Point mutations in an antibody Fv designed against UniProt Q10081

The starting design is an antibody Fv that meets its target, the protein with UniProt accession Q10081, through both the heavy chain (HC) and the light chain (LC). All structures and binding changes described here are computational predictions, not laboratory measurements.

Target: MSNLEFVYKYFNSLDVKELYDIYLLRTNVFVVEQKCAYPEVDEIDLKCGHLMLRNANGKLVAYARLIPEQQQTVRIGRVVVDPDERKNGYGRKLMLQALETSKQEFSSSKTFVLSSQEYAQPLYRSVGFKKCSDAYLEDGIPHVEMRLEL

Starting design: VH: QVQLVQSGAEVKKPGSSVKVSCKASGYTFTSYMMHWVRQAPGQGLEWIGEIDPSDSSTDYNQKFKGRATITADKSTSTAYMELSSLRSEDTAVYYCAREGYEMYDTPFDYWGQGTLVTVSS VL: QIQLTQSPSSLSASVGDRVTITCSASQYIKFMYWYQQKPGKAPKAWITGASELESGVPSRFSGSGSGTDYTLTISSLQPEDFATYYCQQYYSGPLTFGGGTKVEIK

A model of the two together, with the target as the first chain:
């Protein structure tokens, strides 16, 4: 898919259509499809970077947010692929770009972390993340912490 | 093309051990988890355990902990499952299965052809 | 660990019949996966995410459900659908399979 475009912006640089596209994608997958009954939109969105993958038609096909944390750490969250665009390798492309963008935007970063549901662990392992905790509940949903060290 | 080729059928006596191999080709071996699943004759599928070939970390179904040992050799792209203290009820077809990383896909995307292990006196 | 209970364990039906297989989880799960296995062959991925058919799966197959209760349905049974069907969860470790449902054609 040579016509893919990554767009990375901090919250205050998003235009209203970008914000609409992000929240439409996140809510359709996490709230509607996955039936996660918790507030999808939170205050972290106001203080993080937003990584968008768009296809040649401008459709938002994948998204993640990049959250700088203490101790030279970047947290990657809200990893999502549009339901109609799955099985095109966009999840892996997104994760590889998330790591590259994090290195560029947070140049002191040495550690990348995420909280993974079971179904997503294989994707994160494919780009170098390792499970580093036992399962725990996040808003009633089982997760594991995963980490990648530079 | 992704391929998982397992070692041949084995006949074992009770109390002995068996080591089944699974040679992977057509992909980066260390980028995918490998699982072992067995199926006794006329029975369902039973998960034995998993290995991350990149660091050899493993996890096991509690039923098999202490008897099963899963290993991987990065230099030959081969996973192994060894089952010790064999009993007649360990007679089964043993499969290796690769865990795919396409998010939202069915977890086991490629399976080996299976290895029949027969435990009889 | 999460137990998956499939029902029925076996069934016999005529070509053209509607067949429904159920899988009940001992607790909430988010995704259910289904495999088809023919005699002497390894299982094949069949349905992902409870309802999405894998490539090459005929449209007479469908999956549905959420939470603890899931179904696989064959709208018009064909002779090539003779197989055993397994559900699987990977929501909470360790992963587990249902006991299987053997579908036989009369």
């Amino acid at each position: 898919m040579s016509n893919l475009e990554f767009v990375y912006k901090y919250f205050n640089s998003l235009d209203v259509k970008e914000l609409y596209d992000i929240y439409l994608l996140r809510t359709n997958v996490f709230v509607v499809e996955q039936k996660c009954a918790y507030p999808e939109v939170d205050e972290i969105d106001l203080k993080c970077g937003h990584l968008m993958l768009r296809n040649a038609n401008g459709k938002l096909v994948a998204y993640a947010r990049l959250i700088p944390e203490q101790q030279q750490t970047v947290r990657i969250g809200r990893v999502v692929v549009d339901p109609d665009e799955r099985k095109n390798g966009y999840g892996r492309k997104l994760m590889l770009q998330a790591l590259e963008t994090s290195k560029q935007e947070f140049s002191s970063s040495k550690t990348f972390v995420l909280s993974s549901q079971e179904y997503a662990q294989p994707l994160y392992r494919s780009v170098g993340f390792k499970k580093c905790s036992d399962a725990y509940l996040e808003d009633g949903i089982p997760h594991v912490e995963m980490r990648l060290e530079l | 093309q992704v391929q998982l080729v397992q070692s041949g059928a084995e006949v074992k006596k009770p109390g002995s051990s068996v080591k089944v191999s699974c040679k992977a080709s057509g992909y980066t071996f260390t980028s995918y988890m490998m699982h072992w699943v067995r199926q006794a004759p006329g029975q369902g599928l039973e998960w034995i355990g998993e290995i991350d070939p990149s660091d050899s970390s493993t996890d096991y179904n509690q039923k098999f902990k202490g008897r099963a040992t899963i290993t991987a050799d990065k230099s030959t792209s081969t996973a192994y499952m060894e089952l010790s203290s064999l009993r007649s009820e360990d007679t089964a077809v043993y499969y290796c299965a690769r865990e795919g990383y396409e998010m939202y896909d069915t977890p086991f995307d490629y399976w080996g052809q299976g290895t029949l292990v027969t435990v009889s006196s | 660990q999460i137990q998956l209970t499939q029902s029925p364990s076996s069934l016999s039906a005529s070509v053209g019949d509607r067949v429904t297989i159920t899988c009940s989880a001992s607790q909430y799960i988010k995704f259910m996966y289904w495999y088809q296995q023919k005699p002497g062959k390894a299982p094949k991925a069949w349905i992902t995410g409870a309802s999405e058919l894998e490539s090459g799966v005929p449209s007479r197959f469908s999956g549905s459900g959420s939470g603890t209760d899931y179904t696989l349905t064959i709208s018009s049974l064909q002779p090539e659908d003779f197989a055993t069907y397994y559900c699987q969860q990977y929501y909470s470790g360790p992963l587990t399979f249902g006991g299987g449902t053997k579908v036989e054609i009369k």

Numbering is sequential along each chain, and residues without an HC or LC label belong to the target. In CDR-H3, HC Met103 and HC Tyr104 lie against Val81 and Tyr119, flanked by salt bridges from HC Glu99 to Arg125 and HC Asp105 to Lys87. CDR-H2 engages Lys130, while CDR-L1 rests on Gln34. Each mutant is built on and compared with the reference, the best design so far.

The framework mutation LC T48W leaves predicted affinity essentially unchanged. Threonine only grazes Lys87, whereas tryptophan lies against both Arg86 and Lys87. Several CDR-H3 packing contacts disappear, which may offset the gain, and the starting design remains the reference.

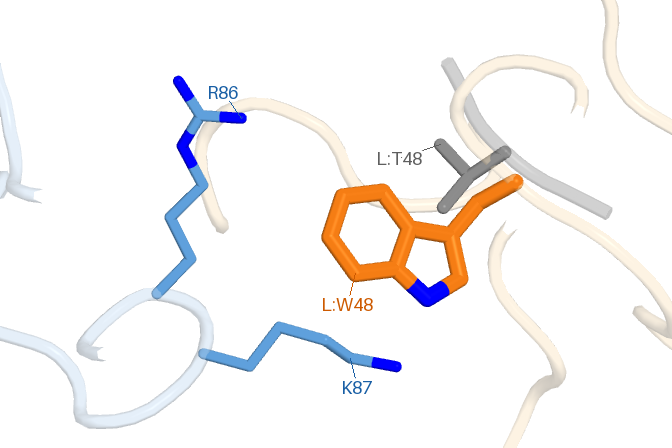
LC T48W beside Arg86 and Lys87, with the old side chain gray, the new one orange and target residues blue. Throughout, dashed lines are the polar contacts of just the one model drawn; only those that persist from model to model count as bonds in the text.

HC E102L, in CDR-H3, is computed to be strongly unfavorable and is dropped. Glutamate hydrogen-bonds to the backbone of Gly89 in a target loop, which a leucine side chain cannot do. The mutant cannot be placed reliably, so this explanation is an inference.

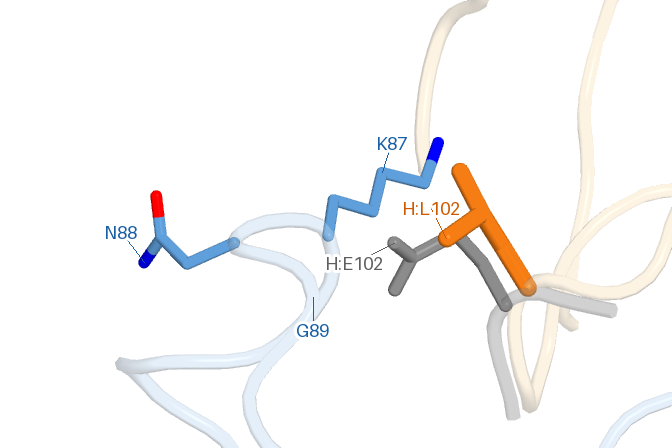
HC E102L near Lys87, Asn88 and Gly89.

LC T48Y scores above the reference and replaces it. Tyrosine turns the glancing contact with Lys87 into packing, and HC Glu102 gains a hydrogen bond to that lysine's backbone. Since tryptophan also reaches Lys87 without benefit, the advantage may come from a better fit around this loop rather than from bulk alone.

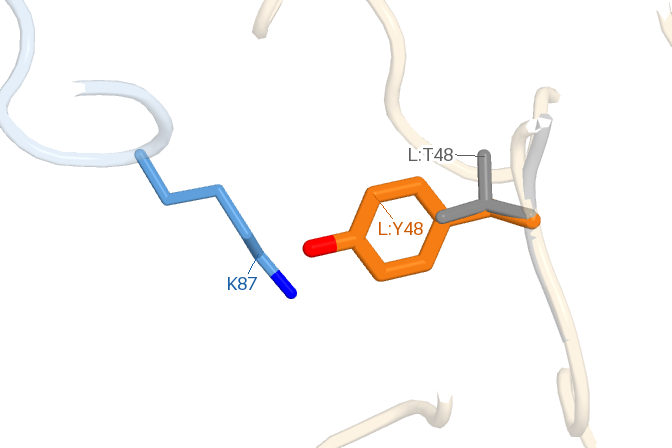
LC T48Y beside Lys87.

The double mutant HC Y104W/LC Y48K has much lower predicted affinity and is set aside. In the reference, HC Tyr104 touches Val81, Arg86 and Tyr119 and hydrogen-bonds to the Val81 backbone, while LC Tyr48 leans on Lys87. Tryptophan might crowd the first site and lysine might repel Lys87, but the mutant's placement is uncertain and the two effects cannot be separated.

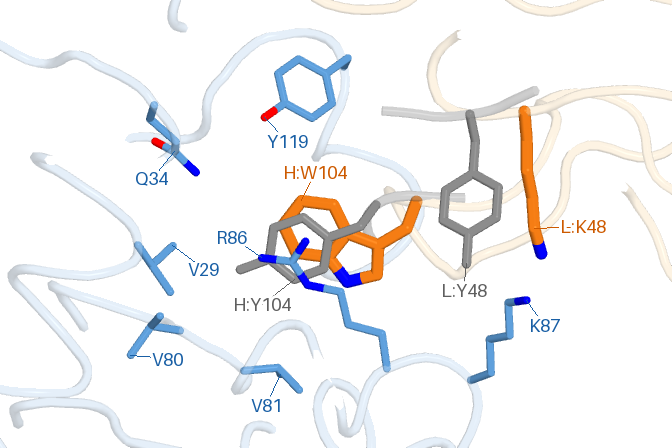
HC Y104W/LC Y48K among target residues including Val81, Arg86, Lys87 and Tyr119.

HC M33Y/LC K30G scores far above the reference, and both mutations are carried forward. In CDR-H1, tyrosine takes over methionine's packing against Arg125, offering a ring suited to a guanidinium group. In CDR-L1, glycine gives up lysine's contacts with Gln34 and Ile141. Elsewhere, LC Tyr90 gains a backbone hydrogen bond with Tyr119. The Fv may be settling differently, although this comparison cannot assign the gain to either mutation.

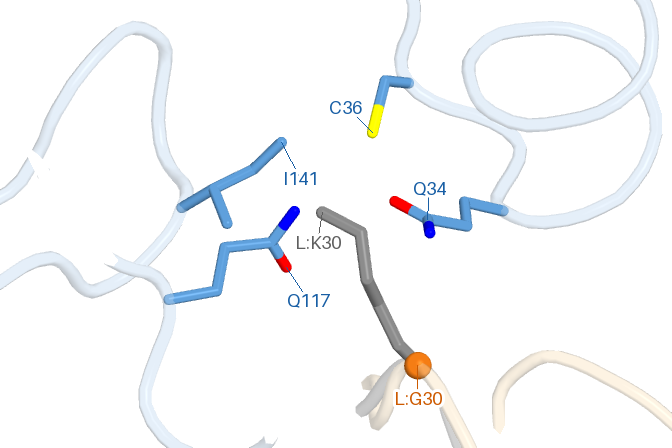
LC K30G near Gln34, Cys36, Gln117 and Ile141.

HC S57E, in CDR-H2, is computed to be neutral and is not kept. A hydrogen bond to Lys130 becomes a salt bridge. With acidic residues already in this loop, another charge may add little.

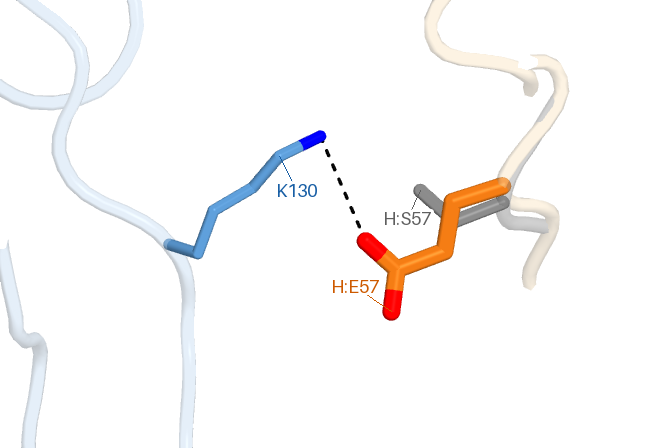
HC S57E beside Lys130.

LC G93F, in CDR-L3, scores level with the reference, which stands. Glycine lies just within reach of Glu118, and phenylalanine merely brushes Glu118, Arg125 and Lys131. The ring apparently finds no snug site among these charged residues.

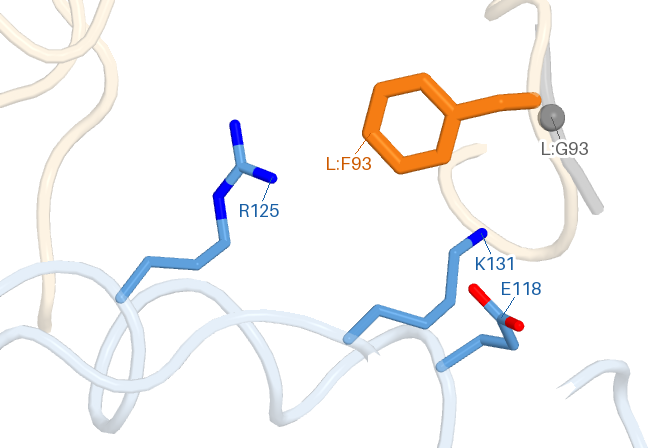
LC G93F near Glu118, Arg125 and Lys131, with the old binder overlaid on the new pose.

With LC G30A, predicted affinity is about the same, and glycine is retained. Glycine makes no consistent target contact here, and the added methyl group only skims Gln117, probably too lightly to matter.

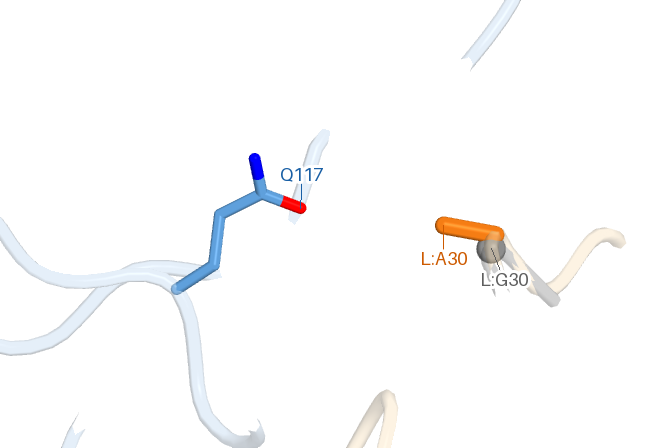
LC G30A beside Gln117.

HC E102S scores far below the reference and is discarded. Glutamate rests against Lys87 and hydrogen-bonds to the backbones of Lys87 and Gly89, whereas serine holds no lasting contact. Together with the leucine mutant, this suggests that the loop calls for both reach and a hydrogen-bond acceptor.

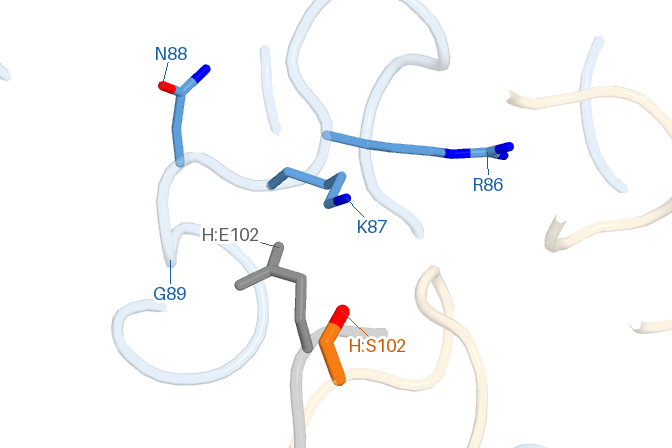
HC E102S near Arg86, Lys87, Asn88 and Gly89.

HC D105S, in CDR-H3, is computed to be favorable and becomes the reference. Aspartate forms a salt bridge with Lys87, which serine scarcely reaches. Meanwhile, HC Met103 trades Val79 for Val81 and Ala120, and HC Ser31 gains a hydrogen bond to Arg92. The smaller residue may let CDR-H3 seat better, and the bridge may be dispensable because LC Glu54 also pairs with Lys87.

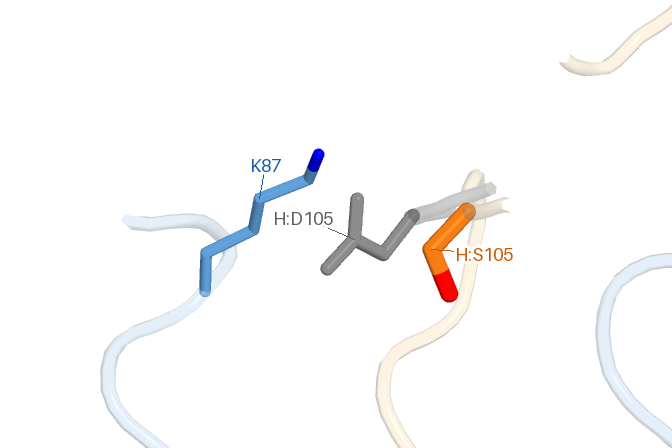
HC D105S beside Lys87.

HC M103F makes no appreciable difference to predicted affinity, so methionine stays. Phenylalanine keeps the contacts with Val81, Tyr119, Ala120 and Leu123 and adds Val79 and Val80. This hydrophobic patch appears to accept either large nonpolar side chain.

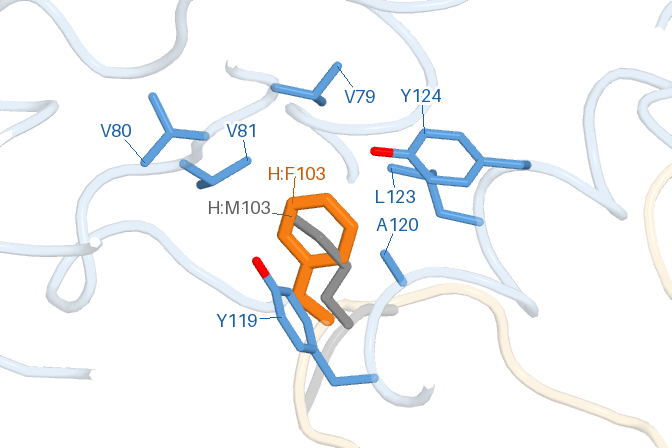
HC M103F among target residues including Val79, Val80, Val81, Tyr119, Ala120 and Leu123.

Predicted affinity is lower for HC Y104A, which is not adopted. Alanine makes a backbone hydrogen bond to Lys87 but loses the ring's packing against Arg86 and Tyr119. The new bond presumably cannot make up for that lost surface.

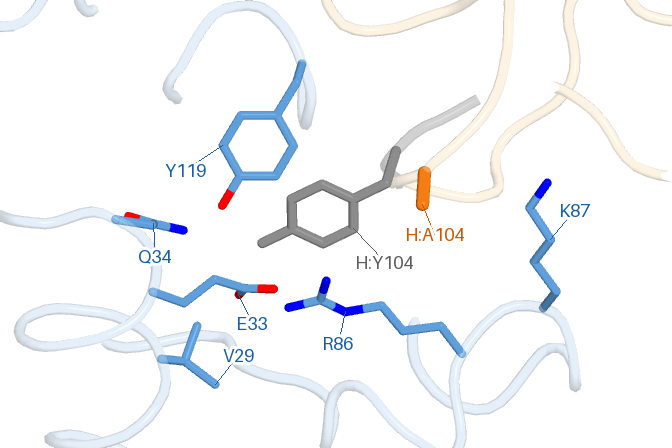
HC Y104A among target residues including Arg86, Lys87 and Tyr119.

HC Y33N is computed to be strongly unfavorable, and the reference is kept. Tyrosine lies against Arg125 and hydrogen-bonds to Lys130, while asparagine hardly reaches Arg125. The salt bridge from HC Glu50 to Arg125 and the hydrogen bond from HC Ser57 to Lys130 also vanish, suggesting that a large side chain here supports the surrounding polar network.

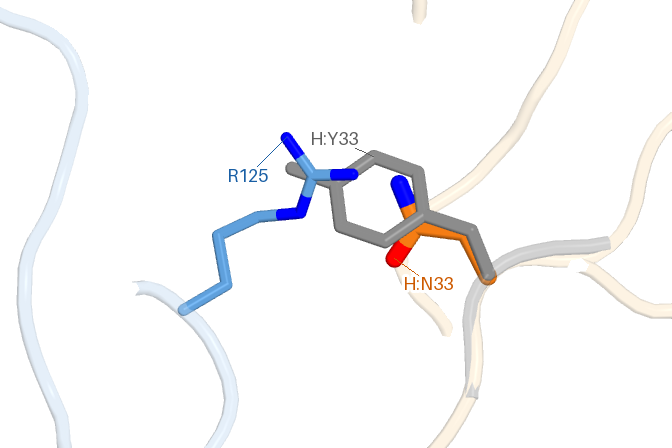
HC Y33N beside Arg125, with the old binder overlaid on the new pose.

LC Y33F, in CDR-L1, scores far below the reference and is rejected. Tyrosine hydrogen-bonds to Glu118, whereas phenylalanine has no stable contact with the target. Because the two differ only by a hydroxyl group, loss of that bond is the likeliest cause, although contacts elsewhere also shift.

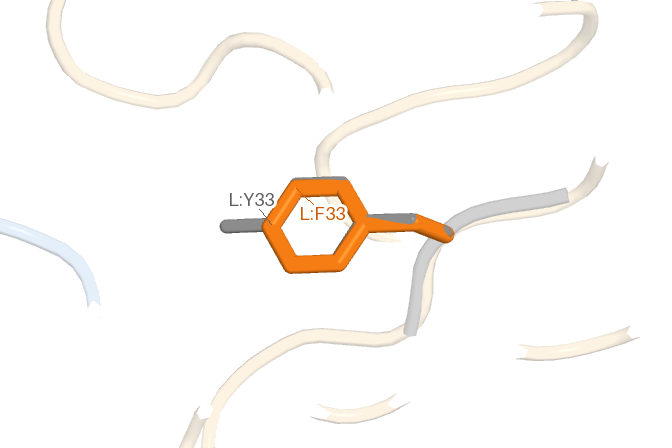
LC Y33F, with the old binder overlaid on the new pose.

The best design overall carries HC M33Y/HC D105S/LC K30G/LC T48Y. Its predicted affinity is much higher than that of the starting design, and its interface is modelled with confidence.

Final design: VH: QVQLVQSGAEVKKPGSSVKVSCKASGYTFTSYYMHWVRQAPGQGLEWIGEIDPSDSSTDYNQKFKGRATITADKSTSTAYMELSSLRSEDTAVYYCAREGYEMYSTPFDYWGQGTLVTVSS VL: QIQLTQSPSSLSASVGDRVTITCSASQYIGFMYWYQQKPGKAPKAWIYGASELESGVPSRFSGSGSGTDYTLTISSLQPEDFATYYCQQYYSGPLTFGGGTKVEIK

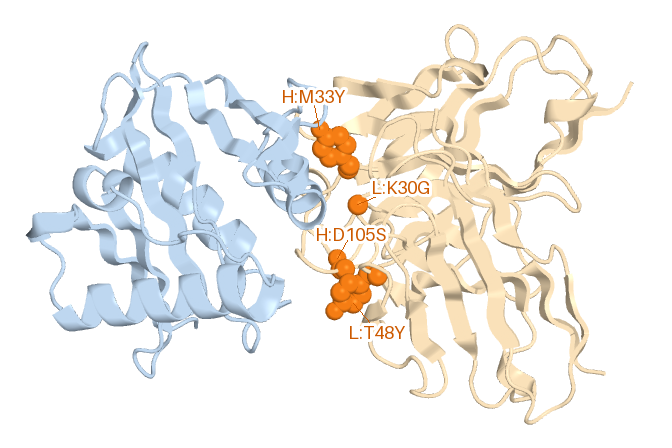
The final complex, with the target pale blue, the binder pale orange and side chains that differ from the start as orange spheres.

The predictions favor a CDR-H3 that combines a long hydrogen-bond acceptor, HC Glu102, for the backbone of Lys87 and Gly89, methionine or phenylalanine at HC position 103 for the hydrophobic patch, and HC Tyr104 against Arg86 and Tyr119. Around it, they favor HC Tyr33 on Arg125, amid acidic partners for Arg125 and Lys130, and the hydroxyl of LC Tyr33 for Glu118. Near Lys87, tyrosine is preferred at LC position 48 and serine over aspartate at HC position 105, while glycine or alanine serves at LC position 30.

They disfavor a short or nonpolar residue at HC position 102, small replacements for HC Tyr33 or HC Tyr104, and removal of the LC Tyr33 hydroxyl. An extra salt bridge or more peripheral bulk does not by itself raise predicted affinity.